A nanobody against a bacterial ABM domain-containing protein

The site on this bacterial ABM domain-containing protein poses a problem of mixed chemistry. Its largely helical surface sets leucines beside charged side chains, serines and exposed backbone, so a binder has to cover hydrocarbon while replacing the water it strips from polar groups.

Target sequence: MFMPDTCCTLVPYFEVPSENLSAFKELGPQFVEKTRNESGCVHYAFSFSGNTAHCREGYVNAEAVLAHLENVGNLLGQALKISKIVRLEVHAPASEIEKLKGPMSSLSPQYFTLEAGIRLSGA

Starting nanobody: QWQLVESGGGLVQAGGSLRLSCTASGFTLSIYEVGWYRQTAGNEREWVAFISPGNETFYADSVKGRFTISRDNAKNTVYLQMNSLKPEDTAVYYCATGRDLIRFIIGRADYWGQGTPVTVSS

The two are predicted to dock like this:
């Protein structure tokens, strides 16, 4: 059964210098292993286009986003020593966006308010 | 002049407890994001705990359930209660202020104290 989509999605784009690409790719599985136990994570995967890395990641609500950042923060700090986030989007219901604006302000996200969408229930 | 002064460190046996204090002078701590980092010998500083002005608390996975951060605005002080201490908790503990959660947990806090050493013996 499909329900309205209320997933809080982070859309980060990392630029990774060529000399750091191998090291950055070794961090991906570590992020996945830490994320494996997050009950609020809906999906989580790293993908690459040359020197650009992206994480397709979704969470049930803003609290789950913040719990993820708490869980992987030290590892994210390591990743940002060998790369930089050049764009970050946050797609979420308006009420969830309001919860994220303070905690995430330093990453300067662009916020996209969900207006219409469906997602398979039971996830 | 803005200062953060840590205290309460020392030597403790594994399984024991310590309470660290961080007192601010020259500014009002209650309106800032505040927390703790630690640094073990030969390693970079890592974040430990964070408290927002609204008293929302966050913890690194390695200390969750054992450490508690709290704030006493009347004393311009933030505390780190450290219980069930392990030898791997041995580090210099730093109080710091940050702009928001993400900057703090990725290690880019804006202002730092001098540190207070904690040694946990086996």
């Amino acid at each position: 059964m499909f329900m309205p989509d209320t997933c809080c999605t982070l859309v980060p784009y990392f630029e990774v210098p060529s000399e750091n690409l191998s090291a950055f790719k070794e961090l991906g599985p570590q992020f996945v292993e830490k994320t494996r136990n997050e009950s609020g994570c809906v999906h989580y995967a790293f993908s690459f286009s040359g020197n650009t890395a992206h994480c397709r990641e979704g969470y049930v609500n803003a609290e789950a986003v913040l719990a993820h950042l708490e869980n992987v923060g030290n590892l994210l700090g390591q990743a940002l020593k060998i790369s930089k986030i050049v764009r970050l989007e946050v797609h979420a219901p308006a009420s969830e966006i309001e919860k994220l604006k303070g905690p995430m302000s330093s990453l300067s996200p662009q916020y996209f308010t969900l207006e219409a969408g469906i997602r398979l229930s039971g996830a | 002049q803005w200062q953060l002064v840590e205290s309460g460190g020392g030597l403790v046996q594994a399984g024991g407890s310590l309470r660290l204090s961080c007192t601010a002078s020259g500014f009002t701590l209650s309106i800032y994001e505040v927390g703790w980092y630690r640094q073990t010998a030969g390693n970079e500083r890592e974040w430990v705990a964070f408290i927002s002005p609204g008293n929302e608390t966050f913890y690194a996975d390695s200390v969750k359930g054992r450490f508690t951060i709290s704030r006493d605005n009347a004393k311009n002080t933030v505390y780190l209660q450290m219980n069930s201490l392990k030898p791997e908790d041995t580090a210099v503990y730093y109080c710091a202020t940050g702009r928001d959660l993400i900057r703090f947990i990725i290690g880019r806090a804006d202002y730092w104290g001098q540190g207070t050493p904690v040694t946990v013996s086996s």

Residues are numbered sequentially along each chain, not by an antibody scheme. At the start, the nanobody's CDR3 lies against two target stretches, Leu69 to Leu80 and Pro103 to Leu107, while CDR2 and nearby framework residues gather around target Glu70. All structures, and all judgments of whether binding rises, falls or holds, are computed rather than measured.

1. Thr57Glu alters a CDR2 residue that grazes target Glu70. Applied to the starting design, it is predicted to yield a looser binder, and it is not kept. No reliable bound arrangement emerges, but repulsion between the new carboxylate and Glu70 is a plausible cause.

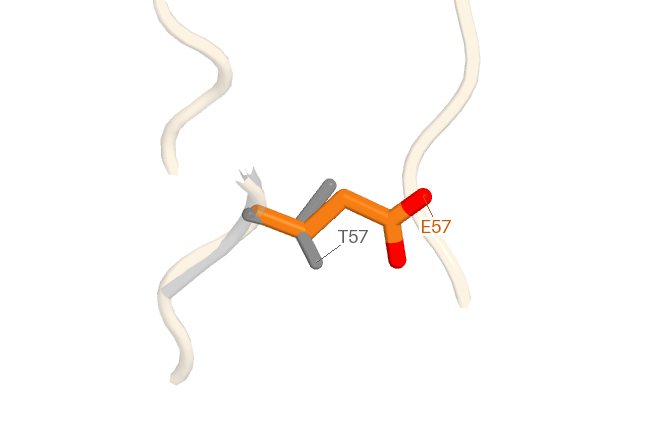
Thr57Glu laid onto the earlier pose, with the old side chain gray and the new one orange; target residues, otherwise blue, are too distant to be drawn. In every panel, a dashed line is a polar contact in that particular model; some don't hold up in repeat predictions, and the text doesn't count them.

2. Glu33Gly removes a CDR1 side chain that has no persistent contact with the target. The mutation registers as a predicted gain in affinity and is carried forward. Glycine has no steady partner either, so the contacts do not explain the gain.

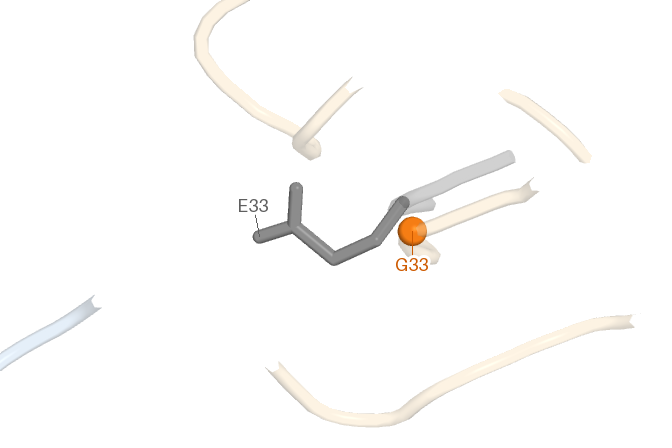
Glu33Gly, with no target residue near enough to be drawn.

3. Asp100Ala shortens a CDR3 residue that rests against target Pro103 and Ser106 and hydrogen-bonds to Ser105 and Ser106. With it, the modelled complex seems far more loosely bound, and aspartate stays. The variant cannot be placed with confidence, probably because a methyl group cannot replace the carboxylate's hydrogen bonds.

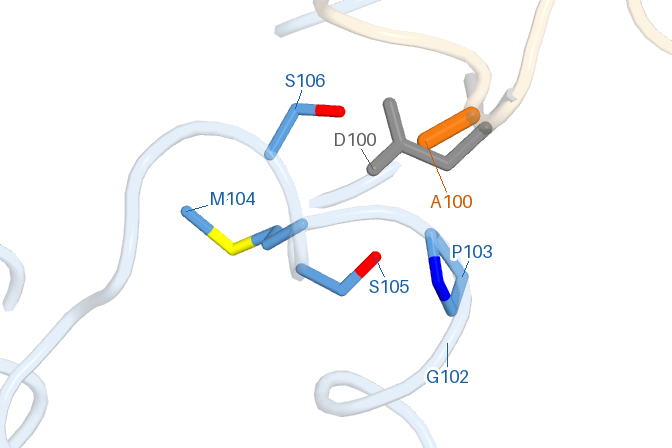
Asp100Ala laid onto the earlier pose, beside target Gly102 through Ser106.

4. Phe58Tyr adds a hydroxyl to a CDR2 ring lying against target Leu66 and Glu70. The variant's computed affinity rises above that of the best design so far, and tyrosine is adopted. The ring keeps both partners, although a salt bridge between binder Asp61 and target Lys34 is lost. A hydroxyl may suit this partly polar spot, but no new contact accounts for the improvement.

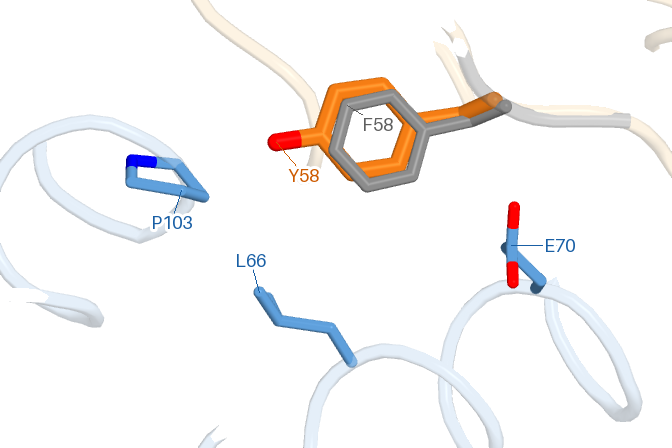
Phe58Tyr with target Leu66, Glu70 and Pro103.

5. Asp100Tyr puts an aromatic ring in place of the CDR3 carboxylate bonded to target Ser105 and Ser106. Predicted binding suffers greatly, and the mutation is dropped. The complex has no well-defined geometry. Tyrosine can form hydrogen bonds, but its hydroxyl presumably lies too far out to reproduce those of aspartate.

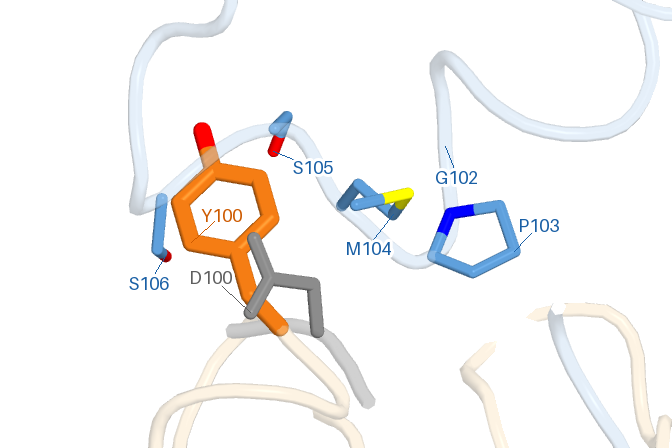
Asp100Tyr laid onto the earlier pose, beside target Gly102 through Ser106.

6. Arg103Ser trims a long, cationic CDR3 side chain that only brushes target Ser106. The change is expected to yield a tighter binder and joins the design. Serine touches Ser106 just as lightly, leaving no obvious explanation in the contacts. Arginine's bulk or charge may have carried a cost that so little contact could not repay.

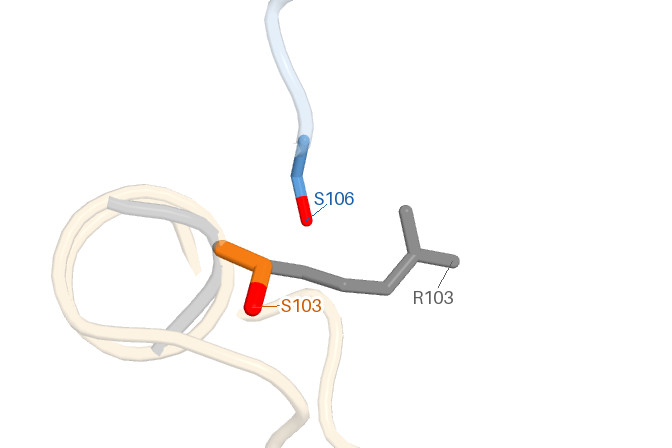
Arg103Ser with target Ser106.

7. Leu101Arg introduces charge at a CDR3 residue that leans on target Pro103 and shares a main-chain hydrogen bond with it. The prediction flags a large loss of affinity, so leucine remains. Arginine still meets Pro103 and forms a salt bridge with target Glu70, but the main-chain bond disappears. Binder Ile102 and Ser103 gain contacts, while binder Tyr58 loses its packing and Tyr59 its bond to Glu70. The new ion pair apparently comes at the expense of more valuable interactions.

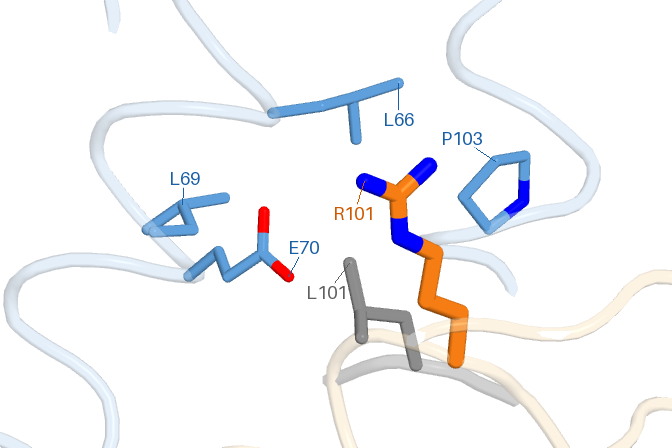
Leu101Arg with target Leu66, Leu69, Glu70 and Pro103.

8. Arg99Lys exchanges one cation for another at a CDR3 position in marginal contact with target Ser106. The modelled complex seems about as tightly bound as before, and arginine is retained. Lysine makes the same glancing contact, suggesting that the guanidinium group has no special role here.

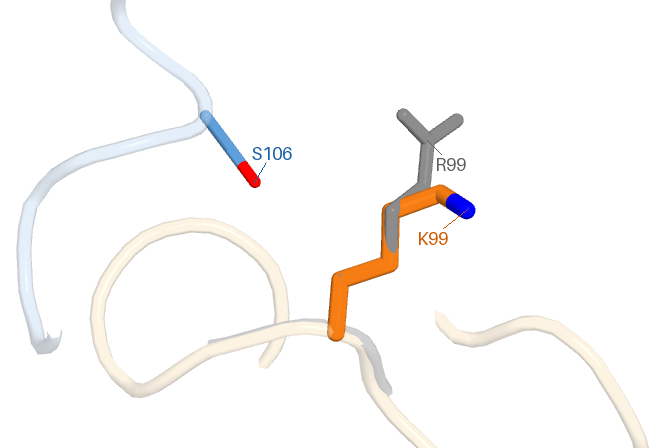
Arg99Lys with target Ser106.

9. Tyr58Asn replaces the CDR2 ring covering target Leu66 and Glu70 with a small amide. Predicted affinity sinks far below that of the best design so far, which keeps its tyrosine. Asparagine touches and hydrogen-bonds to Glu70 but no longer reaches Leu66. Binder Tyr59 also loses its backbone bond to Glu70, though binder Ile102 and Ile105 gain contacts. A ring, whether phenylalanine or tyrosine, probably both buries Leu66 and positions the adjoining backbone.

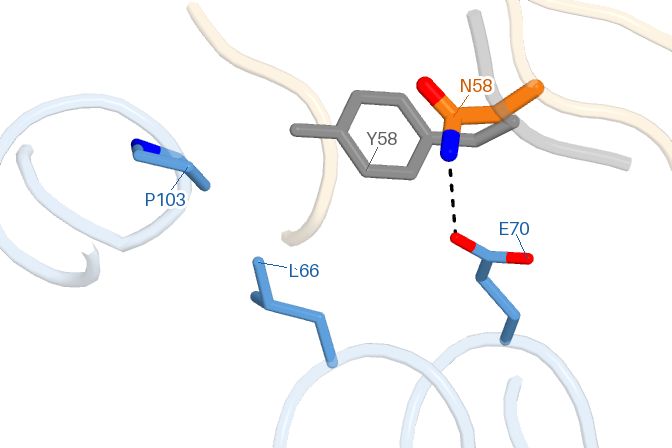
Tyr58Asn with target Leu66, Glu70 and Pro103.

10. Arg108Ile places a branched hydrocarbon at a CDR3 position that skims target Leu107. Computed binding suffers severely, and the mutation is set aside. Isoleucine finds no lasting target contact. So small a change in contacts does not explain the loss, which may instead reflect altered loop shape or charge.

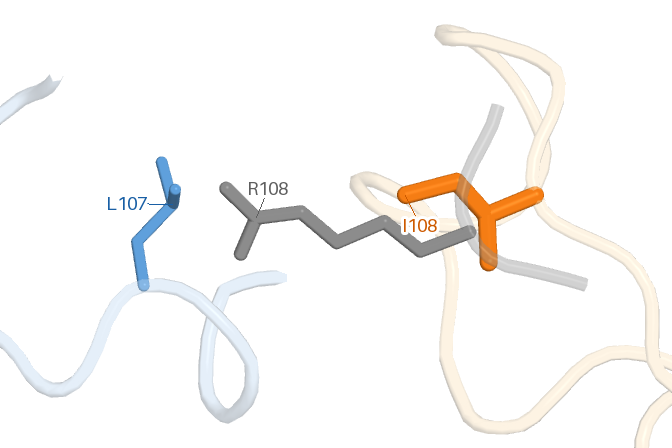
Arg108Ile with target Leu107.

11. Asp100Gly deletes the CDR3 side chain that bonds to both the hydroxyls and the backbone of target Ser105 and Ser106. It yields a far looser binder in the prediction and is discarded. No dependable pose is found. As with alanine and tyrosine, the missing carboxylate is the likely cause, perhaps compounded by a more flexible loop.

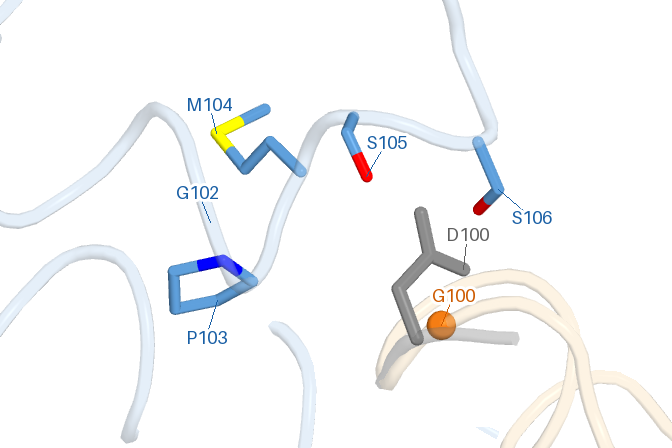
Asp100Gly with target Gly102 through Ser106.

12. Arg99Ala strips both length and charge from the CDR3 residue at the edge of target Ser106. It registers as about neutral for predicted affinity and is not taken up. Alanine has no steady contact with the target. Together with the lysine round, this suggests that the side chain here contributes little.

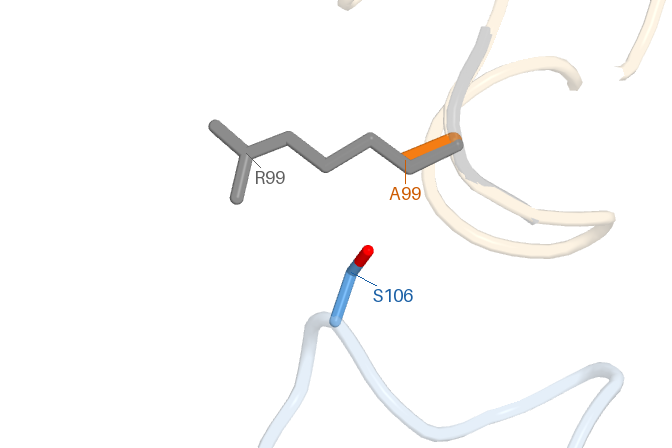
Arg99Ala with target Ser106.

13. Arg108Gln substitutes a neutral amide for the CDR3 arginine that lightly touches target Leu107. With it, the computed complex seems more loosely bound, so arginine stays. Glutamine, like isoleucine, makes no stable target contact, although its penalty is smaller. A flexible polar chain may preserve part of an indirect role that the contacts do not reveal.

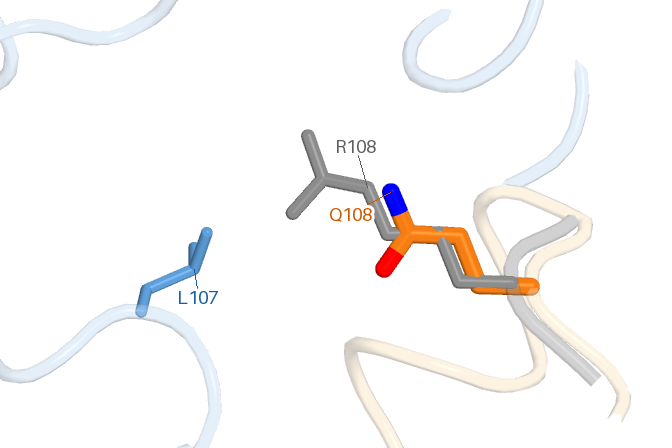
Arg108Gln with target Leu107.

14. Asp100Trp brings an indole to the CDR3 position that engages target Pro103, Ser105 and Ser106. Expected affinity falls far below that of the best design so far, and aspartate is kept. Tryptophan lies against target Gly102 and Pro103 and bonds to the Gly102 backbone, but makes none of aspartate's bonds to the serines. Binder Leu101, Ser103 and Arg108 gain contacts, whereas binder Trp47 loses target Glu70 and Asn74, and binder Tyr58 loses target Leu66. The bulk seems to shift the interface, adding to the cost of removing the carboxylate.

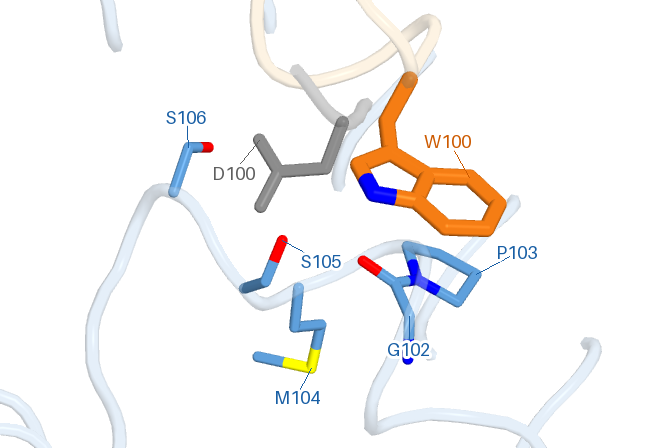
Asp100Trp with target Gly102 through Ser106.

15. Ile106Glu puts a carboxylate at a CDR3 position nestled against target Leu76, Gly77 and Leu80. Modelled binding weakens sharply, and isoleucine remains. The variant has no convincing placement on the target. Burying a charge against leucines would cost hydration and sacrifice hydrophobic packing, which probably explains the result.

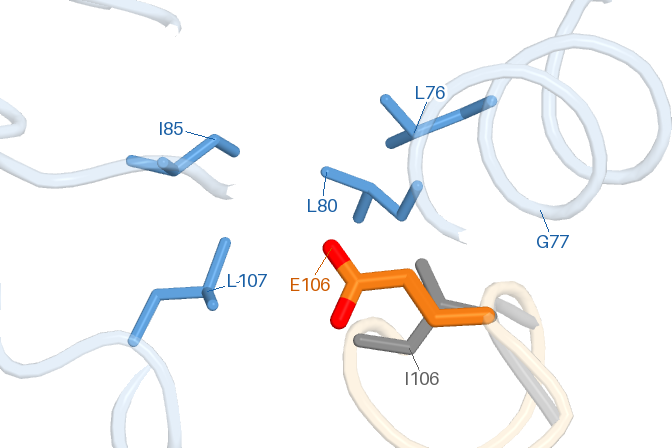
Ile106Glu laid onto the earlier pose, with target Leu76, Gly77, Leu80, Ile85 and Leu107.

16. Tyr59Lys changes a CDR2 residue whose backbone hydrogen-bonds to target Glu70. It is predicted to yield a binder roughly equivalent to the best design so far, which is left unchanged. Lysine makes the same bond, presumably because a main-chain interaction depends little on the attached side chain.

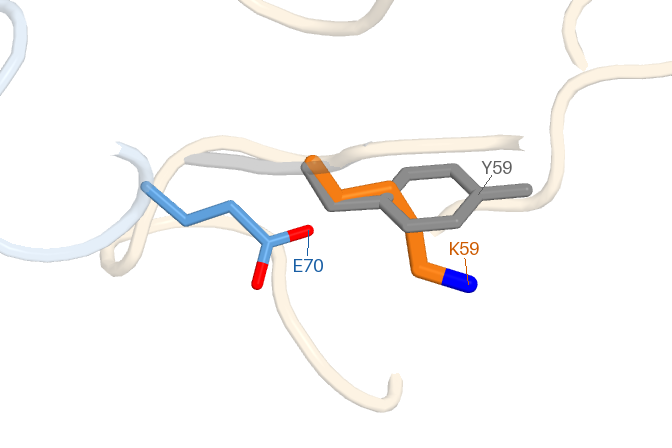
Tyr59Lys with target Glu70.

The best design overall is Glu33Gly/Phe58Tyr/Arg103Ser. It is predicted to bind far better than the starting nanobody, and its interface is modelled with confidence.

Final sequence: QWQLVESGGGLVQAGGSLRLSCTASGFTLSIYGVGWYRQTAGNEREWVAFISPGNETYYADSVKGRFTISRDNAKNTVYLQMNSLKPEDTAVYYCATGRDLISFIIGRADYWGQGTPVTVSS

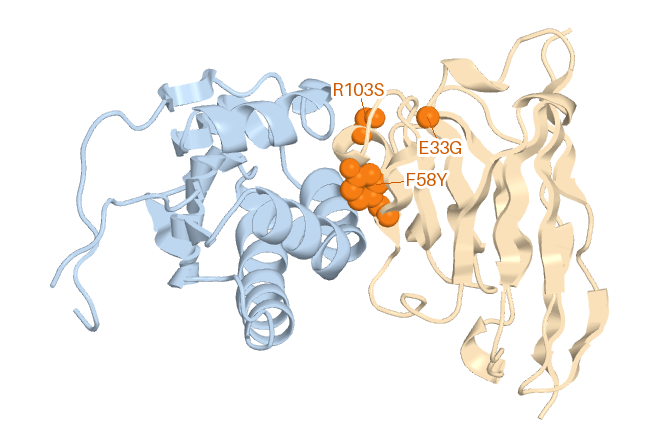
The whole final complex, with the target pale blue, the binder pale orange and the Glu33Gly/Phe58Tyr/Arg103Ser positions shown as orange spheres.

Against this target, the predictions favor a short polar anchor in CDR3 with hydrophobic side chains beside it. Binder Asp100 supplies the anchor at target Ser105 and Ser106, and neither the small nor the aromatic replacements can stand in for it. Leucine is preferred to arginine at binder position 101, against target Pro103, and isoleucine to glutamate at 106, against target Leu76 and Leu80. Binder Ile102 and Ile105 extend the nonpolar surface over target Leu69, though neither is varied here.

In CDR2, the predictions favor an aromatic ring at 58, preferably tyrosine, with the backbone of 59 bonded to target Glu70. The framework adds untested contacts: binder Trp47 with target Glu70 and Asn74, and salt bridges from binder Glu44 and Lys64 to target Lys81 and Glu70, respectively. At the binder's margins, glycine is favored over glutamate at 33, serine over arginine at 103, and arginine over isoleucine or glutamine at 108, while positions 59 and 99 tolerate the substitutions tried. The changes to avoid, by these predictions, are an acid at binder position 57, charge against the target's leucines, and new polar bonds that displace existing packing and backbone hydrogen bonds.